Mutational refinement of a minibinder against an HU family protein from Marinobacter

The target, an HU family DNA-binding protein from Marinobacter, has the sequence: MRKPELAASIAERTGLTREKASEVITTVTDQISAAAARGEDTTLIGFGTFNIRAREARDGRNPQTGAAIRIPASKTVGFKAGKALKDAFR

The starting binder, a minibinder of 90 residues in three helices, has the sequence: SDRLVERVERMFNAGFDRAPEESAGWSEAGRAEALRELILLVIILGRDIIAEIRQNAPGNEAAQERIIDRREREFNRELRAILDAVRAAQ

In silico complex, binder last:
């Protein structure tokens, strides 16, 4: 499913226009990114948690070519499953 | 099964780990856009996985694993598309 389909689902459930629902999606993803940049976790209750992980500079390999590469220090987002995802696999 | 939940977690987290490897030389805005799109992909695909398993494979681990095999190929395809689109916009 893609962003327009998600926006339509939100609009149907909330009474918002699809345009407004699309703005909600953008706001949610922006806020998750901003919280991660501040070192704060974001939990979507039932679904999962997005956290921040600091990655040190390191040597690695291009997975397509095997060539050695230098991977700079970075921050990235991590994900941990919540209840809805875990329950689906029972 | 906990095994399949952990597989989905590893899939999503591998996606977050790939951004530093492929975004060397990108602008800060480009990296932020890629992260935002990846967060959205994780939310959408996680929701789709839950729905498909509940509908088509409740309690059936072999069927669940076949769904995850296909969804992992979808995830990798969509992740590649996100990264290619942001790179082209640099």
């Amino acid at each position: 499913m893609r962003k327009p389909e998600l926006a339509a689902s939100i609009a149907e459930r909330t009474g918002l226009t699809r345009e407004k629902a699309s703005e909600v999606i953008t706001t949610v993803t922006d806020q998750i990114s901003a919280a991660a940049a501040r070192g704060e976790d974001t939990t979507l209750i039932g679904f999962g948690t997005f956290n921040i992980r600091a990655r040190e500079a390191r040597d690695g390999r291009n997975p397509q070519t095997g060539a050695a590469i230098r991977i700079p220090a970075s921050k990235t987002v991590g994900f941990k499953a919540g209840k809805a995802l875990k329950d689906a696999f029972r | 099964s906990d095994r399949l939940v952990e597989r989905v977690e590893r899939m999503f987290n591998a996606g977050f780990d790939r951004a530093p490897e492929e975004s060397a030389g990108w602008s800060e805005a480009g990296r932020a856009e890629a992260l935002r799109e990846l967060i959205l992909l994780v939310i959408i695909l996680g929701r789709d996985i839950i729905a498909e398993i509940r509908q088509n494979a409740p309690g059936n681990e072999a069927a669940q694993e076949r769904i995850i095999d296909r969804r992992e190929r979808e995830f990798n395809r969509e992740l590649r598309a996100i990264l290619d689109a942001v790179r082209a916009a640099q």

The site combines a hydrophobic strand surface, formed by target F47, F50, V77 and F79, with neighbouring helices that contribute I25, T29, I32, S33, L85 and F89. Binder helices 1 and 2 cover most of it, and helix 3 also reaches target F89. Acidic residues on helix 1 pair with target R53, R55 and R58. Effects on binding are inferred from computed structures of the complex and a computed assessment of their interfaces, with nothing measured. Each design is made from, and compared with, the best one so far, here called the template.

The first design, L4→N, ranks about level with the starting binder. In helix 1, both the leucine and the asparagine lie against target F89. A polar amide can apparently replace the hydrocarbon here, perhaps because binder V5, V8 and I68 also cover that residue. The starting binder remains the template.

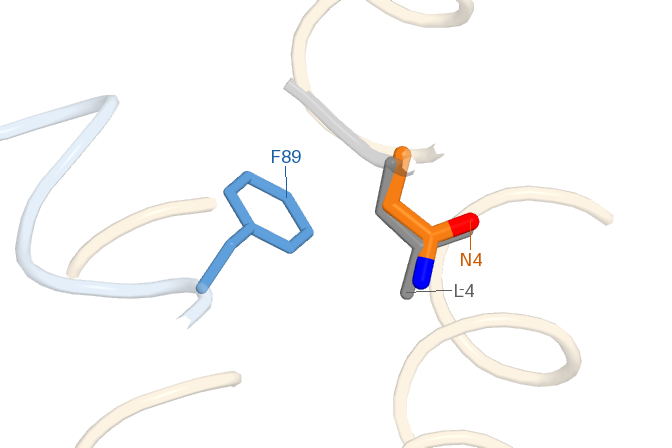
L4→N beside target F89, with the old side chain in gray, the new one in orange and the target in blue. Dashes in these pictures mark polar contacts in a single prediction; the text counts only contacts that most of the models share.

With N13→D, the design ranks higher and becomes the template. The asparagine, in helix 1, forms hydrogen bonds to target R53 and the backbone of F79. Aspartate keeps the bond to F79 and engages R53 through a salt bridge, packing and a backbone hydrogen bond, while binder I50 loses touch with target A88. The closer association with R53 is a likely source of the gain, although the contacts do not separate the effect of charge from that of fit.

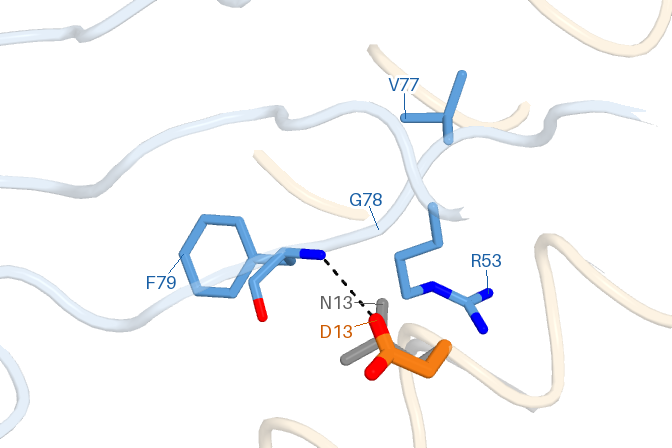
N13→D with target R53, V77, G78 and F79.

I53→L leaves the ranking essentially unchanged and is not carried forward. Either isomer at this helix 2 position rests on target A88 and F89, which suggests that the patch accepts both branching patterns. Elsewhere, binder Q64 gains a hydrogen bond to the backbone of target R90, and binder I49 loses its contact with F89.

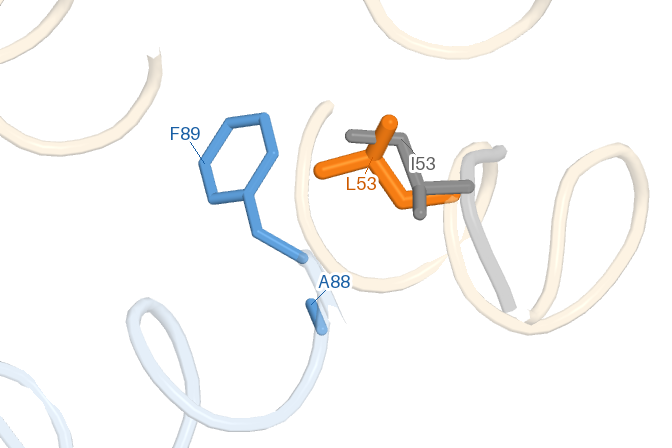
I53→L with target A88 and F89.

The pair E9→W + D17→E is predicted to destabilize the complex severely, and the template is kept. In helix 1, E9 lies against target K80 and A81 and hydrogen bonds to the A81 backbone. Tryptophan keeps that packing and extends it to target F79, but bonds to the F79 backbone instead. At position 17, glutamate still touches target R55 but loses the salt bridges that aspartate makes with R53 and R55, so conserving charge does not guarantee conserving an ion pair. The bulky indole, the lost salt bridges or both could be responsible.

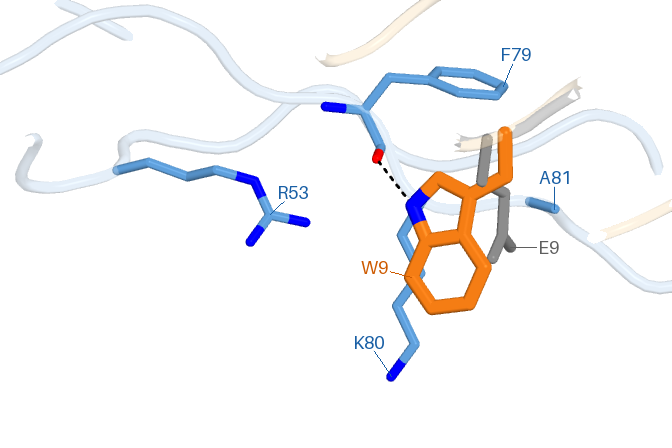
E9→W with target R53, F79, K80 and A81.

N60→S makes no appreciable difference, and the template stands. Neither side chain at this binder loop position holds a persistent contact with the target, so exchanging one small polar group for another has little to act on.

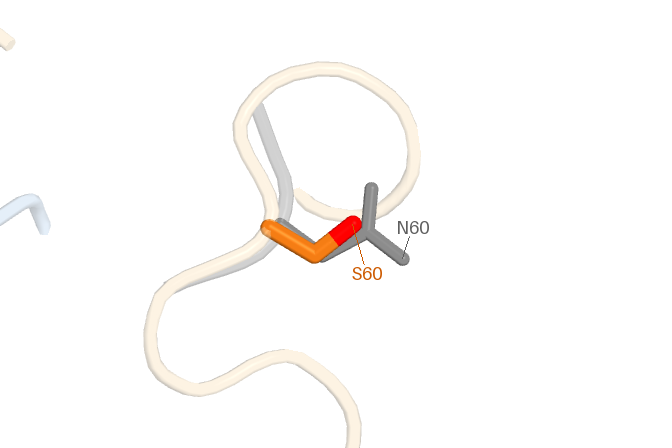
N60→S, with no target residue near enough to draw.

The design carrying R18→L also ranks alongside the template and is set aside. Although position 18 belongs to helix 1 and directly follows D17, neither arginine nor leucine engages the target consistently. Its positive charge seems to matter little to the modelled interface.

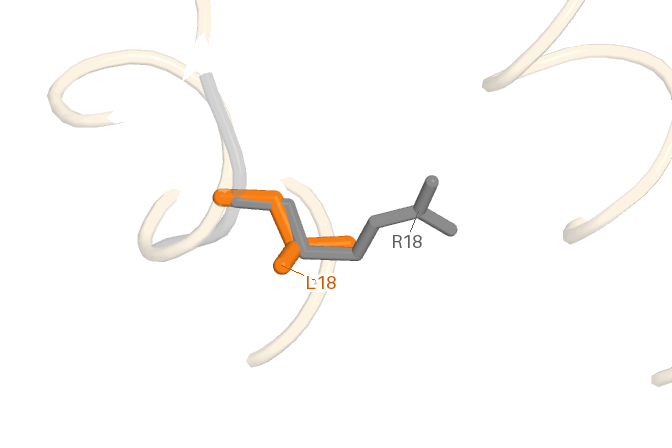
R18→L, with no target residue within drawing range.

For R47→K, the predicted stability of the complex is about the same, and arginine is retained. From helix 2, the arginine lies against target F47, whereas lysine only grazes it. This particular contact therefore appears to contribute little.

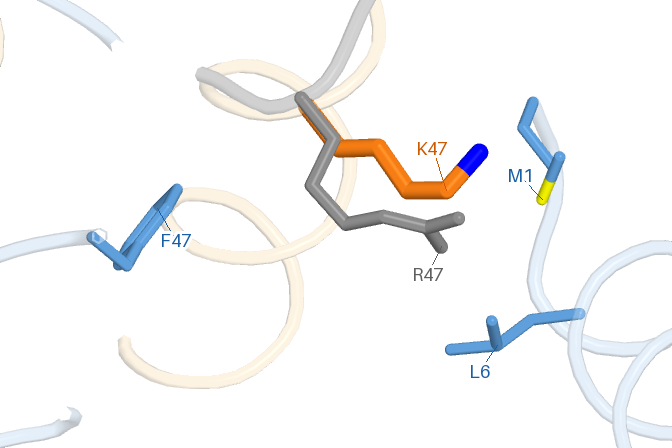
R47→K with target M1, L6 and F47.

F16→Y + G46→Y ranks far lower and is discarded. In helix 1, F16 sits against target F50, V77 and G78, and tyrosine loses the F50 contact. In helix 2, G46 scarcely reaches target F47, while Y46 contacts F47, F79, A81 and L85 and hydrogen bonds to the backbones of F47 and G82. Nearby packing shifts, with binder I43 moving from target L44 to F47. A hydroxyl may be unwelcome in the hydrophobic surroundings of position 16, or a large ring at 46 may crowd the interface, but this design cannot distinguish the two. Added contacts alone are evidently a poor guide to rank.

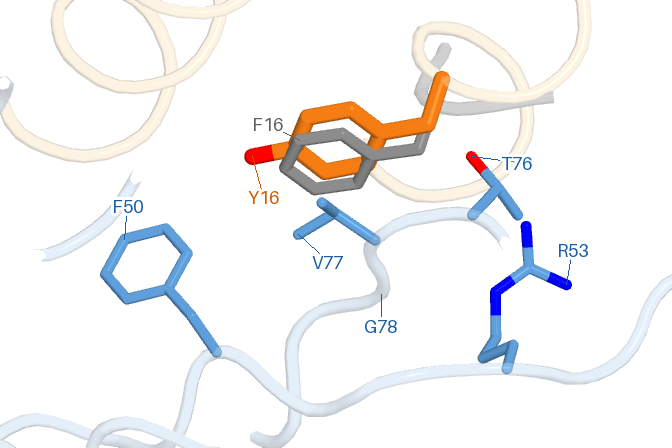
F16→Y with target F50, R53, T76, V77 and G78.

D13→T + E74→R is predicted to be roughly neutral, so neither mutation is adopted. Threonine gives up the salt bridge with target R53, yet still lies against that residue, touches G78 and keeps the hydrogen bond to the F79 backbone. Binder D17 gains a hydrogen bond to target T76. In helix 3, E74 pairs with target R2 in the starting model but has no lasting contact in the template, and R74 brings a like charge close to R2. Unless these changes offset each other, a negative charge at position 13 is dispensable, and the packing against R53 shared by aspartate and threonine may matter more.

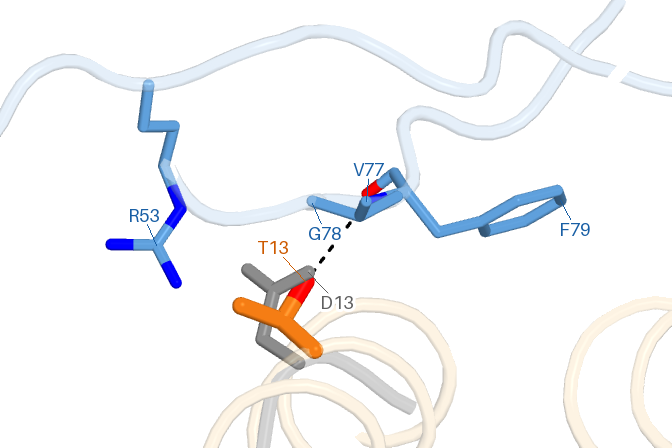
D13→T with target R53, V77, G78 and F79.

Combining E21→D + V42→T gives a design of similar rank, leaving the template in place. In helix 1, E21 forms a salt bridge with target R58 and lies against R58 and I71. The shorter aspartate loses that packing but pairs with both R55 and R58. In helix 2, threonine keeps the contacts of V42 with target F50 and F79, plausibly because it has nearly the same size and branched shape.

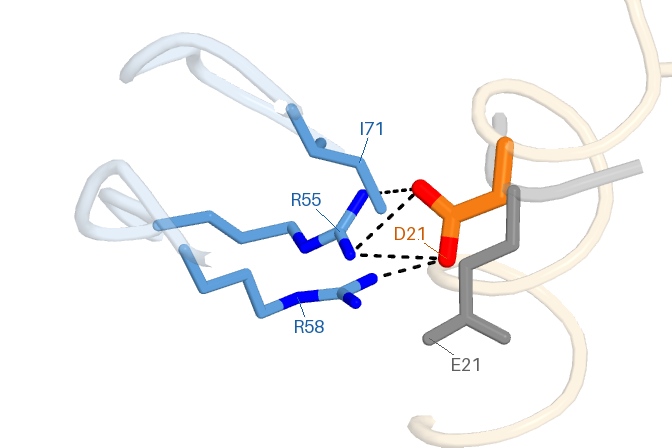
E21→D with target R55, R58 and I71.

L35→Q neither raises nor lowers the rank appreciably, and leucine stays. This helix 2 residue rests on target S33 and V77. Glutamine preserves the V77 contact and hydrogen bonds to S33, apparently an even exchange where polar and nonpolar surfaces meet.

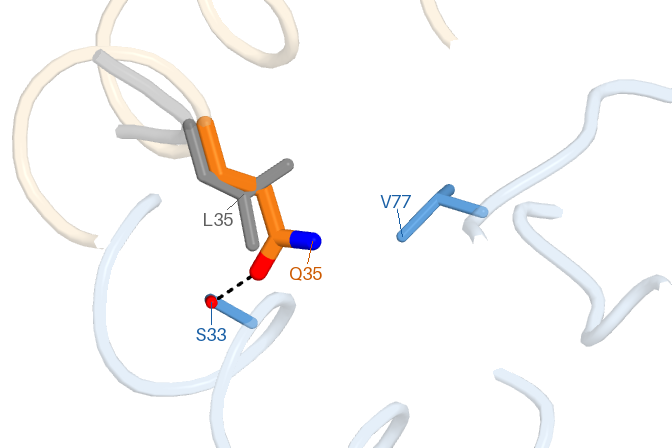
L35→Q with target S33 and V77.

With L4→F, the ranking again holds steady and the template is unchanged. Phenylalanine contacts target F89, just as leucine and asparagine do. Since aliphatic, polar and aromatic side chains all fare alike, binder position 4 appears to be permissive.

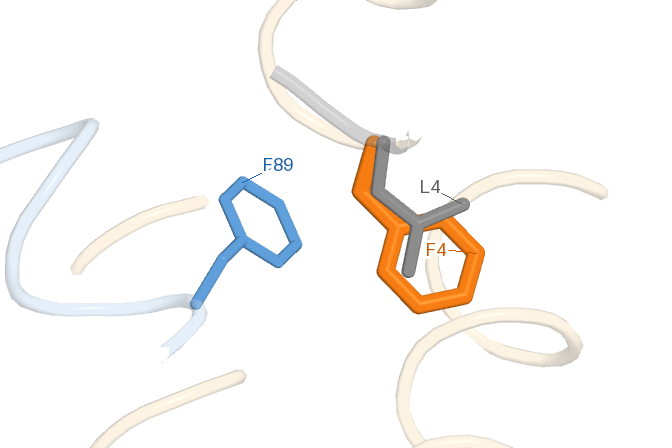
L4→F with target F89.

V42→F is predicted to destabilize the complex greatly and is rejected. Valine touches both target F50 and F79, whereas phenylalanine keeps only F50. Elsewhere on helix 2, L35 loses target V77, I49 loses F89 and I50 regains A88. Given that threonine is tolerated, the likely problem is size, with the ring failing to fit the space and disturbing the seating of the helix.

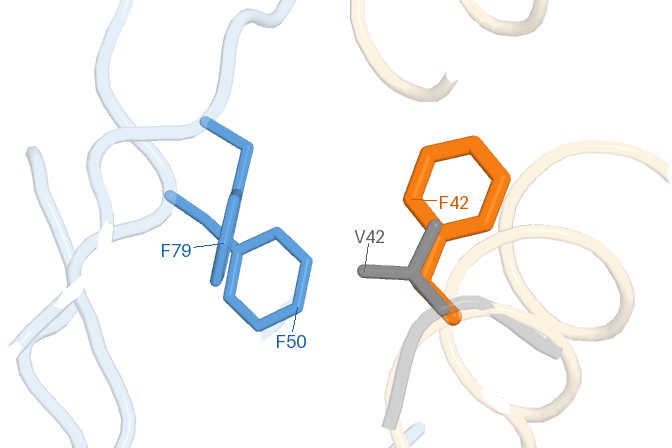
V42→F with target F50 and F79.

The combination G46→V + I53→L is predicted to stabilize the complex, and both mutations join N13→D in the template. Where glycine hardly meets target F47, valine lies against F47 and F79, while L53 keeps the contacts with target A88 and F89. Binder I43 shifts from target L44 to F47 and I50 regains A88, although D48 loses its hydrogen bond to the target M1 backbone and I49 loses F89. Because I53→L alone is neutral on the same template, the gain probably comes from valine filling a gap beside the aromatic rings, though a joint effect is not excluded. The I49 contact disappears in higher, lower and equally ranked designs, so it explains little.

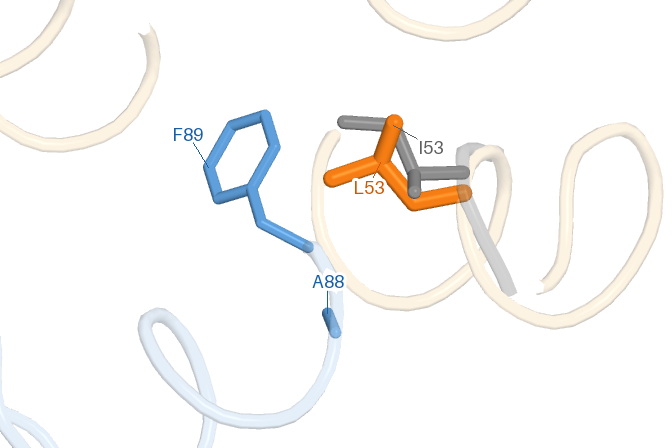
I53→L alongside target A88 and F89.

A81→R, in binder helix 3, ranks about equal to the new template and is not kept. Neither alanine nor the much longer arginine makes a sustained contact with the target, consistent with the lack of effect.

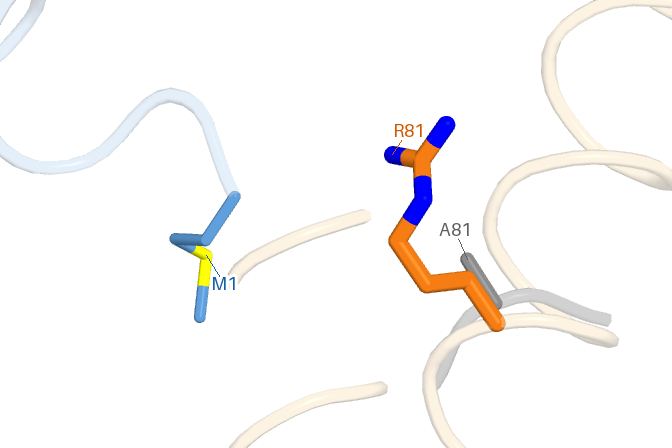
Binder A81→R with target M1.

A19→L has no clear predicted effect either, and alanine remains. This helix 1 position makes no regular target contact before or after the mutation, so the added hydrophobic surface seems to find no partner on the target.

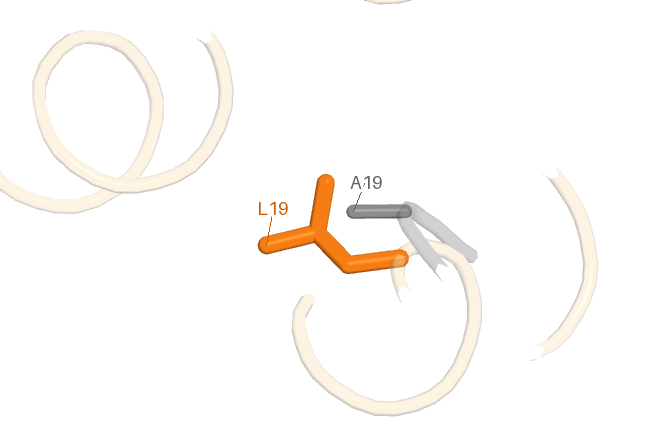
A19→L, with no target residue close enough to show.

The best design overall carries N13→D + G46→V + I53→L. It ranks far higher than the starting binder, and its interface is predicted with confidence.

Its sequence is: SDRLVERVERMFDAGFDRAPEESAGWSEAGRAEALRELILLVIILVRDIIAELRQNAPGNEAAQERIIDRREREFNRELRAILDAVRAAQ

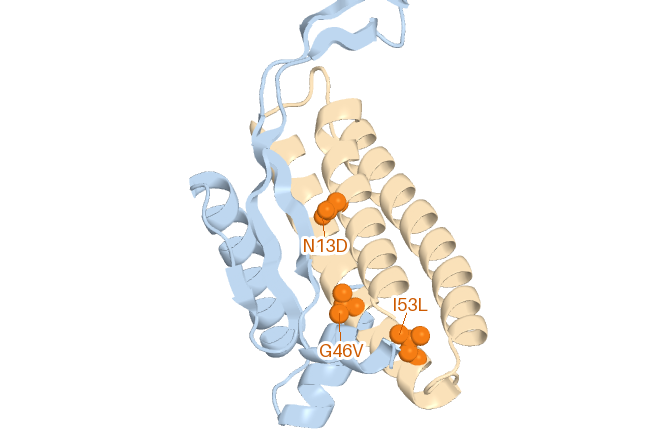
The final complex, with the target in pale blue, the binder in pale orange and the side chains from N13→D + G46→V + I53→L as orange spheres.

For this target, the predictions favor a hydrophobic binder face closely matched in size to target F47, F50 and F79. Binder F12 and F16 supply aromatic rings, and I39, V42, I43 and V46 supply branched aliphatic groups. Position 42 suits a compact side chain such as valine or threonine, and position 46 appears to prefer valine to glycine. Around target A88 and F89, binder V5, V8, I50, L53 and I68 provide further nonpolar cover, with some freedom at positions 4 and 53.

On the polar side, the favored arrangement has a small residue at binder position 13 that lies against target R53 and hydrogen bonds to the F79 backbone, as aspartate does. It keeps aspartate at 17 and either acid at 21 facing the target arginines, and glutamate at 9 bonded to the backbone of target A81. The predictions argue against phenylalanine at 42 and against the pairs E9→W + D17→E and F16→Y + G46→Y, whose members are not tested separately. They show no benefit from the mutations at binder positions 18, 19, 60 and 81, which lack a steady partner on the target.